The target is a DUF370 domain-containing protein from a Clostridiaceae bacterium: MDNTIFIRIGDSSVISLQRLIAIVDANSAPIRRMIQEARDRGTLIDTTYGKKTEAVLIMDSDHIILSSRDINQLNKTIDEAIKNKEEE

The starting binder is a nanobody of 124 residues: QVQLQESGGGLVQAGGSLRLSCTTSGFLTSLNLSSWFRQAPGEEREFVGAISRNGSFTDYADSVKGRFTISRDNAKNTFYLQMNSLKTEDTAVYYCAKGVLIIYGGRQEGARYWGQGTQVTVSS

Modelled complex:
Amino acid sequence: MDNTIFIRIGDSSVISLQRLIAIVDANSAPIRRMIQEARDRGTLIDTTYGKKTEAVLIMDSDHIILSSRDINQLNKTIDEAIKNKEEE
Amino acid sequence: QVQLQESGGGLVQAGGSLRLSCTTSGFLTSLNLSSWFRQAPGEEREFVGAISRNGSFTDYADSVKGRFTISRDNAKNTFYLQMNSLKTEDTAVYYCAKGVLIIYGGRQEGARYWGQGTQVTVSS
Repeated sequence: MDNTIFIRIGDSSVISLQRLIAIVDANSAPIRRMIQEARDRGTLIDTTYGKKTEAVLIMDSDHIILSSRDINQLNKTIDEAIKNKEEE
Repeated sequence: QVQLQESGGGLVQAGGSLRLSCTTSGFLTSLNLSSWFRQAPGEEREFVGAISRNGSFTDYADSVKGRFTISRDNAKNTFYLQMNSLKTEDTAVYYCAKGVLIIYGGRQEGARYWGQGTQVTVSS
């Protein structure tokens, strides 16, 4: 019942996998408008700590999260979290 | 063992309707996003649409907007694709999928967990 799966997306940042909708590759698609709209609404969360944005995480709460981890790194983290949960 | 199972595919005349179902089991039932993709012969797999578990997020490919509707029944661990006003261009193998949607190059490229696919053929 309490099966929340947390994934680490940076040194000090964790999110609930169940609240994550999509991951957008920042290098292969224009993200400028999406970021500006989230900034204007106050729903932008920047976890890059000044590093290049490699991915944008879309949450079911209308927030977006900027990540310096790319899709490959994030997918590995997600896969590990799911496997650990399956073993419980 | 986790499972995704499509059903409801078949042959239908243009202008007709068809409803596909996808039943999920195991930990997949807790994953937020439920998606449909399709692949026509000789084409790359393309996104059809997605719905979140609580229904607050929905998205559809432009080619199916207004004709296709995704819905879910969380109590039955099942989600659906209602396809209306079908065209011959809709002929494809349809796949259900679960998990976070990956967007690359401005396109919805995939999800982590996939069904085996069900054939939909639309005849003129």

The site includes a target strand running from Ile21 to Asp25. Around it lie helical Leu17 and Gln18, a loop carrying Asp60, and a helical stretch from Ile71 to Glu86. Residues are numbered sequentially along each chain, not by an antibody scheme.

All structures and binding effects here are computed, not measured. Each variant is built on, and compared with, the best design so far, called the reference.

## Phe57→Tyr

What does a hydroxyl do for the binder's Phe57, a CDR2 residue resting on target Ile21? The change is predicted to be beneficial, and this variant becomes the reference. Tyr57 rests on the same isoleucine, so the contacts do not explain the gain.

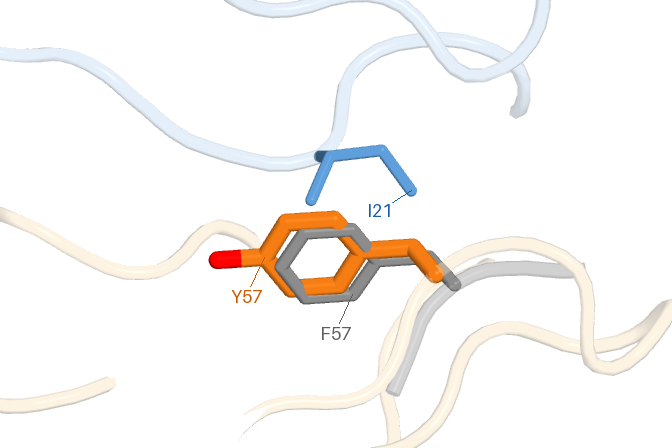
Phe57→Tyr, with the old side chain in gray, the new one in orange and target Ile21 in blue. In every panel, a dashed line is a polar contact in that particular model; only those that persist from model to model count as bonds in the text.

## Val100→Leu and Ile102→Tyr

In CDR3, Val100 lies against target Leu20, Ala22 and Ile23, and Ile102 against target Ile23 and Ile71. What if both grow? Predicted binding is much weaker, and the reference stands. Leu100 loses Ala22, while Tyr102 gives up Ile23 and hydrogen-bonds to target Asn75. The larger side chains may fit poorly beside the strand.

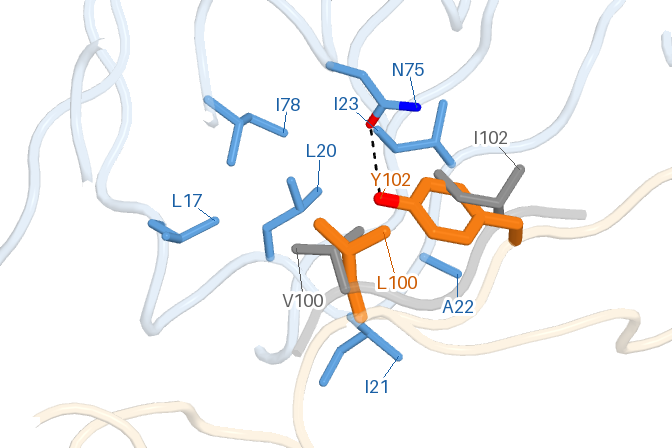
Val100→Leu and Ile102→Tyr, with target Leu20, Ala22, Ile23 and Asn75.

## Asn32→Gly and Leu101→Arg

Asn32 in CDR1 hydrogen-bonds to the target's Gln18 backbone and Asp60. Leu101 in CDR3 pairs backbone to backbone with target Ile21 and Ile23, and touches Ala22. How do glycine and arginine compare? They come out far behind in the prediction and are dropped. Arg101 keeps leucine's contacts, but Gly32 loses both hydrogen bonds, a plausible cost that cannot be separated from the added charge.

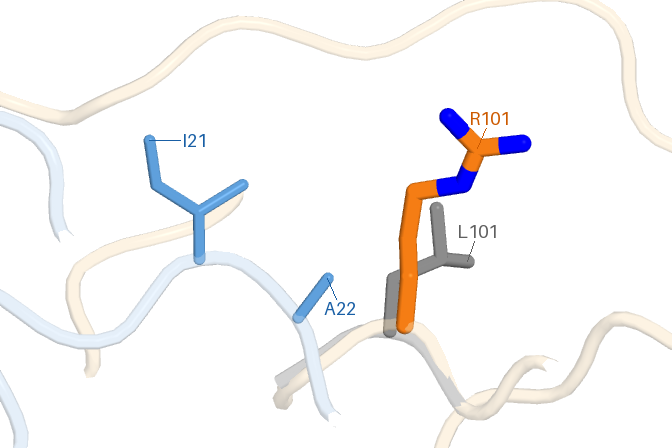
Leu101→Arg beside target Ile21 and Ala22.

## Ser56→Gly and Ile102→Ala

What happens on trimming both Ser56 in CDR2, which grazes target Asp60, and Ile102, which meets target Ile23 and Ile71? The variant is far inferior by the score and is set aside. Gly56 has no steady partner, and Ala102 hardly reaches either isoleucine. Lost hydrophobic packing at binder position 102 seems the likelier cause.

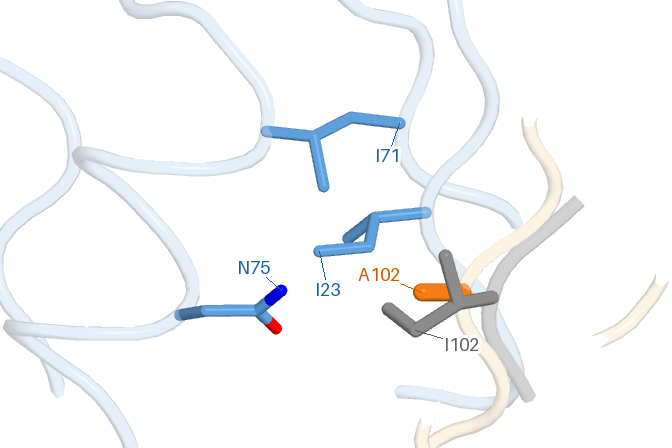
Ile102→Ala among target Ile23, Ile71 and Asn75.

## Gly105→Pro

The backbone of Gly105 in CDR3 hydrogen-bonds to target Ser28. How does proline fare here? It is predicted to be strongly deleterious, so glycine stays. The complex can no longer be modelled reliably. Proline lacks a backbone NH and restricts the chain's shape, either of which could disturb the neighboring strand pairing.

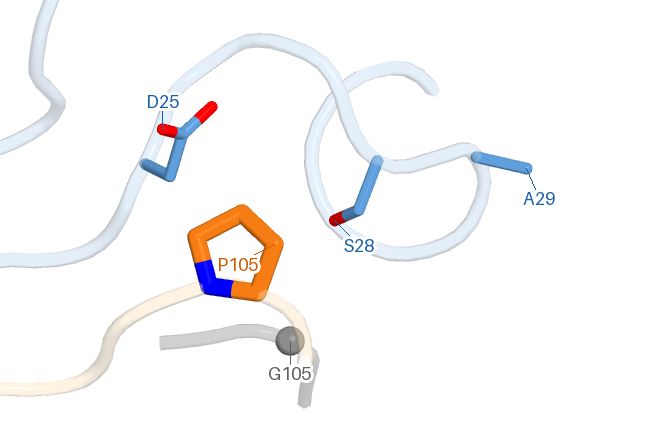
Gly105→Pro with target Asp25, Ser28 and Ala29.

## Leu101→Asn and Arg112→Tyr

What about replacing Leu101, which covers target Ala22, together with CDR3's Arg112, which forms a salt bridge with target Asp79? Predicted binding weakens sharply, and neither change is kept. Asn101 preserves the backbone pairing but leaves Ala22. Tyr112 trades the salt bridge for contacts with target Asn75, Ile78 and Ile82. Either loss could be responsible.

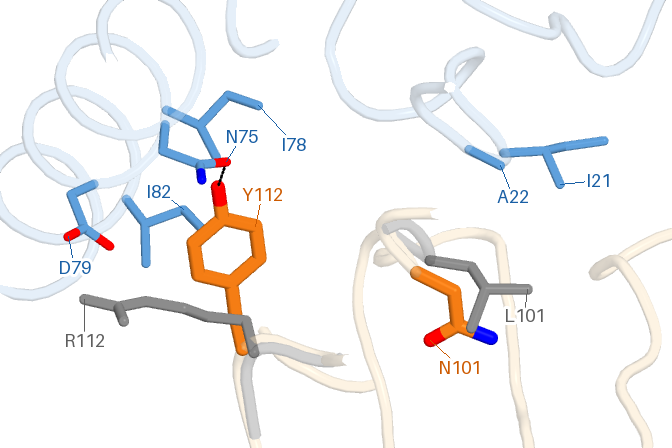
Leu101→Asn and Arg112→Tyr, with target Ala22, Asn75, Ile78, Asp79 and Ile82.

## Leu31→Tyr and Ser56→Arg

Leu31 in CDR1 only brushes target Leu17, as Ser56 does target Asp60. What do larger residues bring? This variant comes out ahead in the prediction and becomes the reference. Tyr31 settles against Leu17, while Arg56 finds no steady partner in this model. Nearby, binder Asn54 gains a hydrogen bond to the target's Asp60 backbone, and binder Tyr57 reaches target Ile58. The ring's fuller packing may help, though neither change is tested alone.

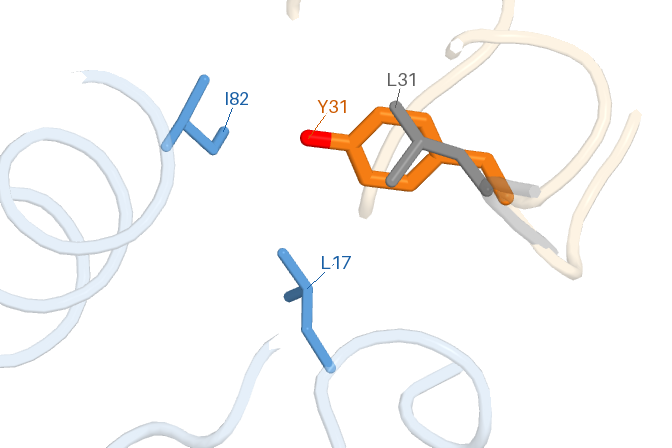
Leu31→Tyr with target Leu17 and Ile82.

## Val100→Met and Tyr113→Phe

Val100 sits against target Leu20, Ala22 and Ile23, while Tyr113 in CDR3 skims target Ile82. What if the first lengthens and the second sheds its hydroxyl? The pair is predicted to be highly deleterious and is discarded. Phe113 remains marginal. Met100 adds target Ile21 and Ile78 but loses Ala22, as leucine did, suggesting that compact valine fits better.

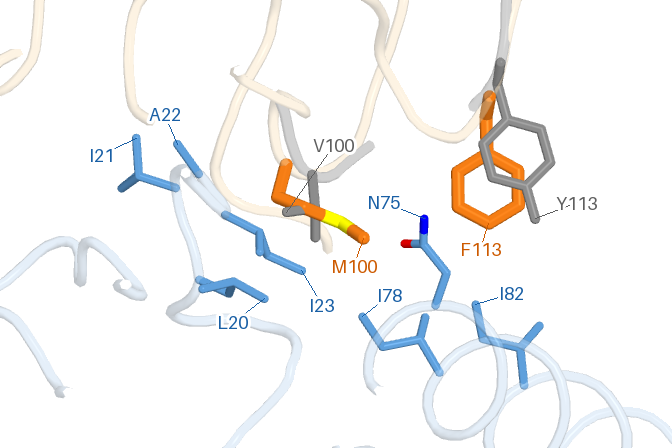
Val100→Met and Tyr113→Phe, with target Leu20 to Ile23, Ile78 and Ile82.

## Ser30→Phe and Ile102→Val

What comes of enlarging Ser30 in CDR1, lightly touching target Gln18, while shortening Ile102, which lies on target Ile23 and Ile71? The result is inferior by the score, so the reference holds. Phe30 reaches target Asn3, Ile5 and Lys85, but Val102 loses Ile23. The added peripheral contacts may not make up for thinner packing on the strand.

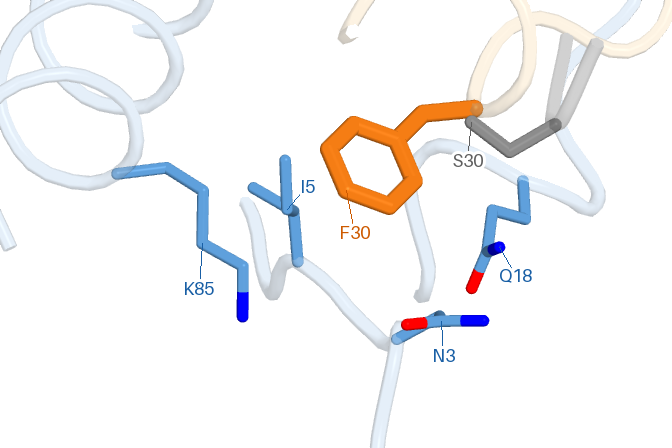
Ser30→Phe with target Asn3, Ile5, Gln18 and Lys85.

## Tyr104→Thr

Tyr104 in CDR3 leans on target Asp25 and Ser28. How does the smaller threonine compare? The change is predicted to be neutral and is not carried forward. Thr104 retains Asp25 but not Ser28, so the ring apparently adds little.

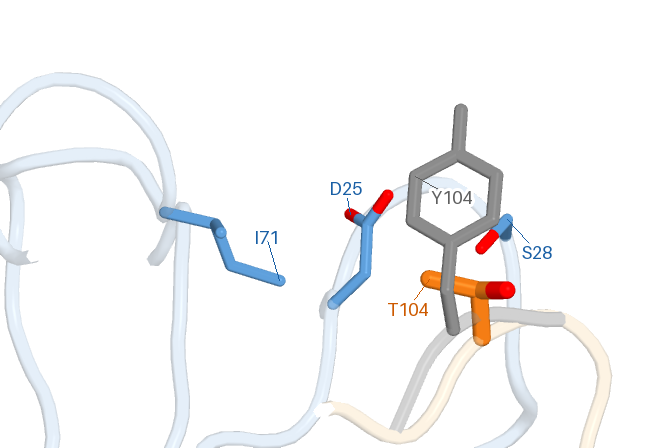
Tyr104→Thr near target Asp25, Ser28 and Ile71.

## Asn54→Tyr and Ile103→Leu

Asn54 in CDR2 hydrogen-bonds to the target's Asp60 backbone. Ile103 in CDR3 pairs with the backbone of target Ile23 and Asp25 and touches Val24. What follows from changing both? Predicted binding is far weaker, and both old residues stay. Leu103 keeps the same partners, while Tyr54 swaps the Asp60 hydrogen bond for one to target Arg19. CDR3 also loses target Ser28, so a shift in either loop could be to blame.

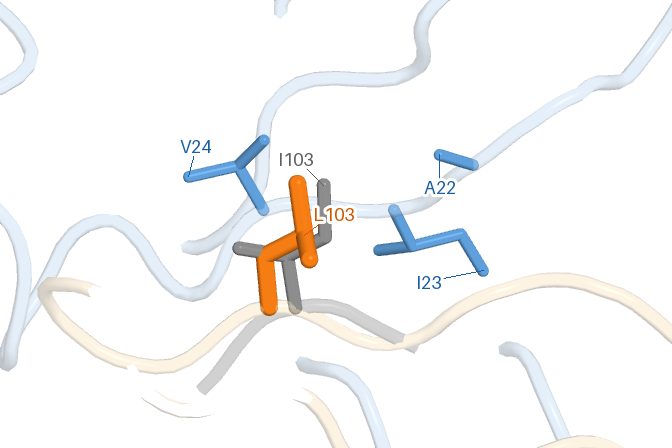
Ile103→Leu beside target Ala22, Ile23 and Val24.

## Ser30→Gln

Ser30 scarcely reaches target Gln18, so what does a longer polar side chain do? The variant comes out about level in the prediction, and serine remains. Gln30 does hydrogen-bond to Gln18, but that bond may merely replace bonds to water.

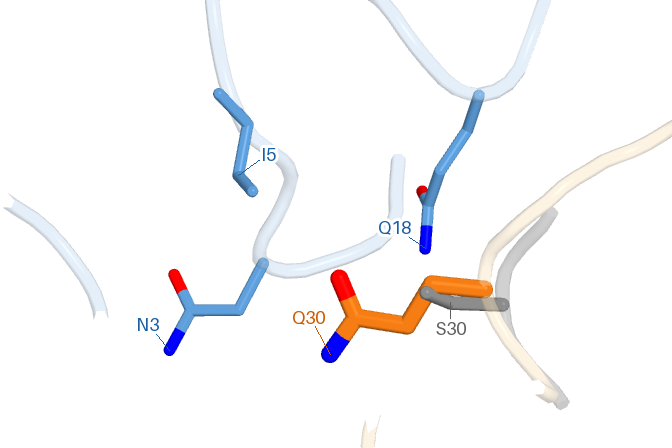
Ser30→Gln with target Asn3, Ile5 and Gln18.

## Leu101→Met and Tyr104→Arg

Leu101 pairs with the target strand and covers its Ala22, while Tyr104 lies on target Asp25 and Ser28. How do two long, flexible replacements fare? The variant is superior by the score and takes over as the reference. Met101 keeps leucine's contacts, and Arg104 turns to the target helix, touching Ile71 and hydrogen-bonding to Asn72. That new link may explain the gain, though methionine could contribute too.

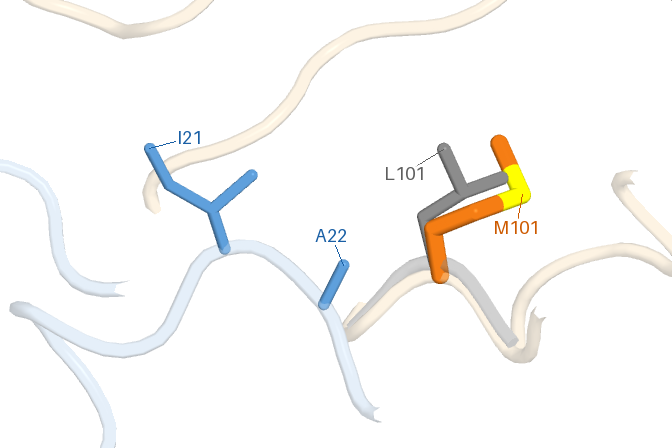
Leu101→Met beside target Ile21 and Ala22.

## Gly105→His

The backbone of Gly105 now hydrogen-bonds to target Asp25. What does adding a histidine side chain do? Predicted binding is essentially unchanged, and glycine is retained. His105 makes the same bond, which suggests that proline's trouble lies in its backbone rather than its bulk.

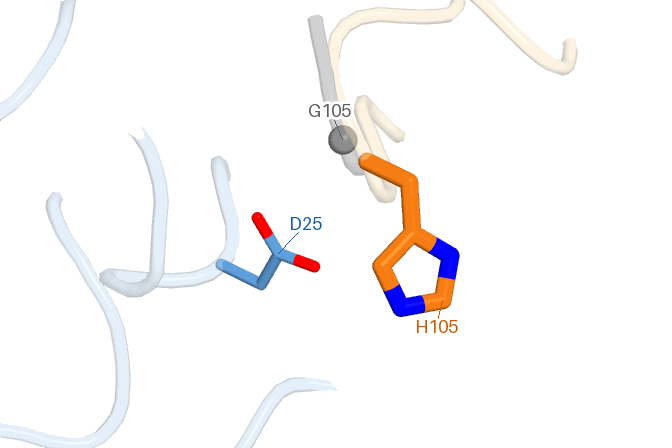
Gly105→His next to target Asp25.

## Gly99→Asp and Arg104→Val

Gly99 in CDR3 just grazes target Ile21, and Arg104 engages target Ile71 and Asn72. What if they become aspartate and valine? The variant falls far behind in the prediction and is dropped. No dependable arrangement of the complex emerges, so contacts cannot explain it. Since the similarly sized threonine is tolerated at 104, an acid near hydrophobic Ile21 is the stronger suspect.

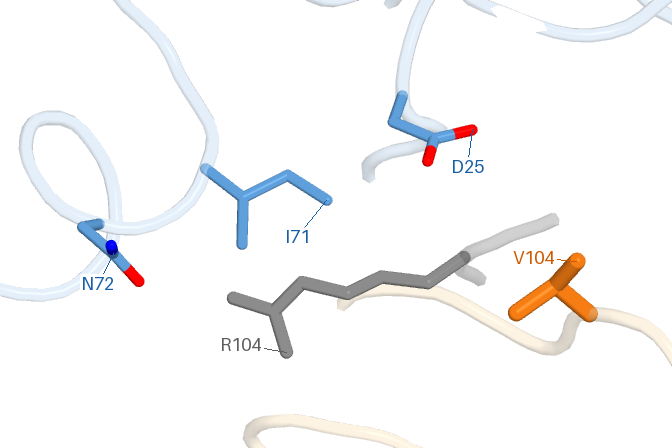
Arg104→Val, with the variant laid onto the reference's pose, near target Asp25, Ile71 and Asn72.

## Asn32→His and Ser52→Thr

Asn32 hydrogen-bonds to target Gln18 and Asp60, and both it and CDR2's Ser52 touch target Ile21. What does a little more bulk at each do? The changes are predicted to be strongly deleterious and are not kept. His32 holds the same partners, but Thr52 hardly meets Ile21, and binder Tyr57 loses target Ile58. Crowding is possible, though these modest shifts do not fully explain so large a drop.

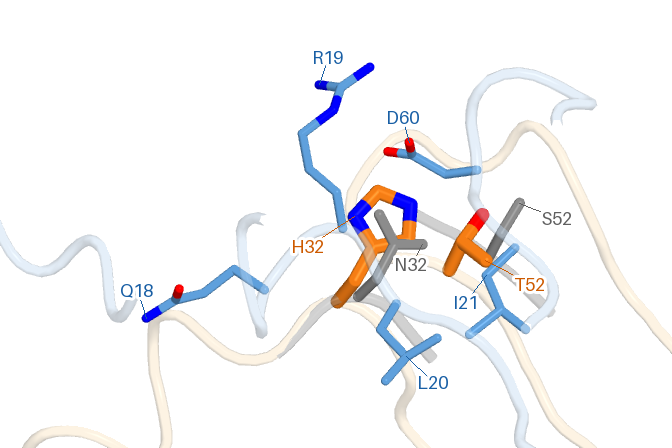
Asn32→His and Ser52→Thr, with target Gln18, Ile21 and Asp60.

## What this target wants

The best design combines Leu31→Tyr, Ser56→Arg, Phe57→Tyr, Leu101→Met and Tyr104→Arg: QVQLQESGGGLVQAGGSLRLSCTTSGFLTSYNLSSWFRQAPGEEREFVGAISRNGRYTDYADSVKGRFTISRDNAKNTFYLQMNSLKTEDTAVYYCAKGVMIIRGGRQEGARYWGQGTQVTVSS

Its predicted binding is far stronger than the starting nanobody's. The interface is modelled with confidence, and here binder Arg56 forms a salt bridge with target Asp62.

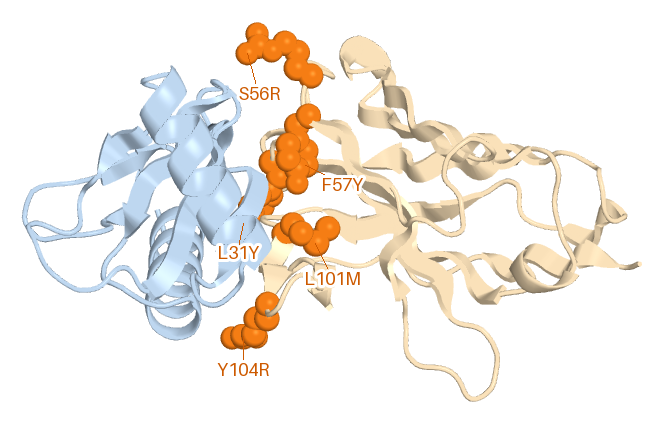
The final complex, with the target in pale blue, the binder in pale orange and side chains that differ from the start as orange spheres.

The predictions favor a CDR3 that pairs with the target's Ile21 to Asp25 strand through the backbone of binder positions 101 and 103. Along it they favor closely fitting hydrophobic side chains: valine at 100, methionine or leucine at 101, and isoleucine at 102 and 103. Around that core, the preferred binder has Asn32 for hydrogen bonds, tyrosines at 31 and 57 for packing, and arginines at 56, 104 and 112 facing target Asp62, Asn72 and Asp79. Much of this evidence comes from paired changes, so individual contributions remain uncertain.

Binder positions 30, 104 and 105 allow some variety, but proline at 105 is strongly disfavored. The paired variants also argue against resizing 100 or 102, placing polar residues at 99 or 101, and disturbing Asn32, Ser52 or Asn54.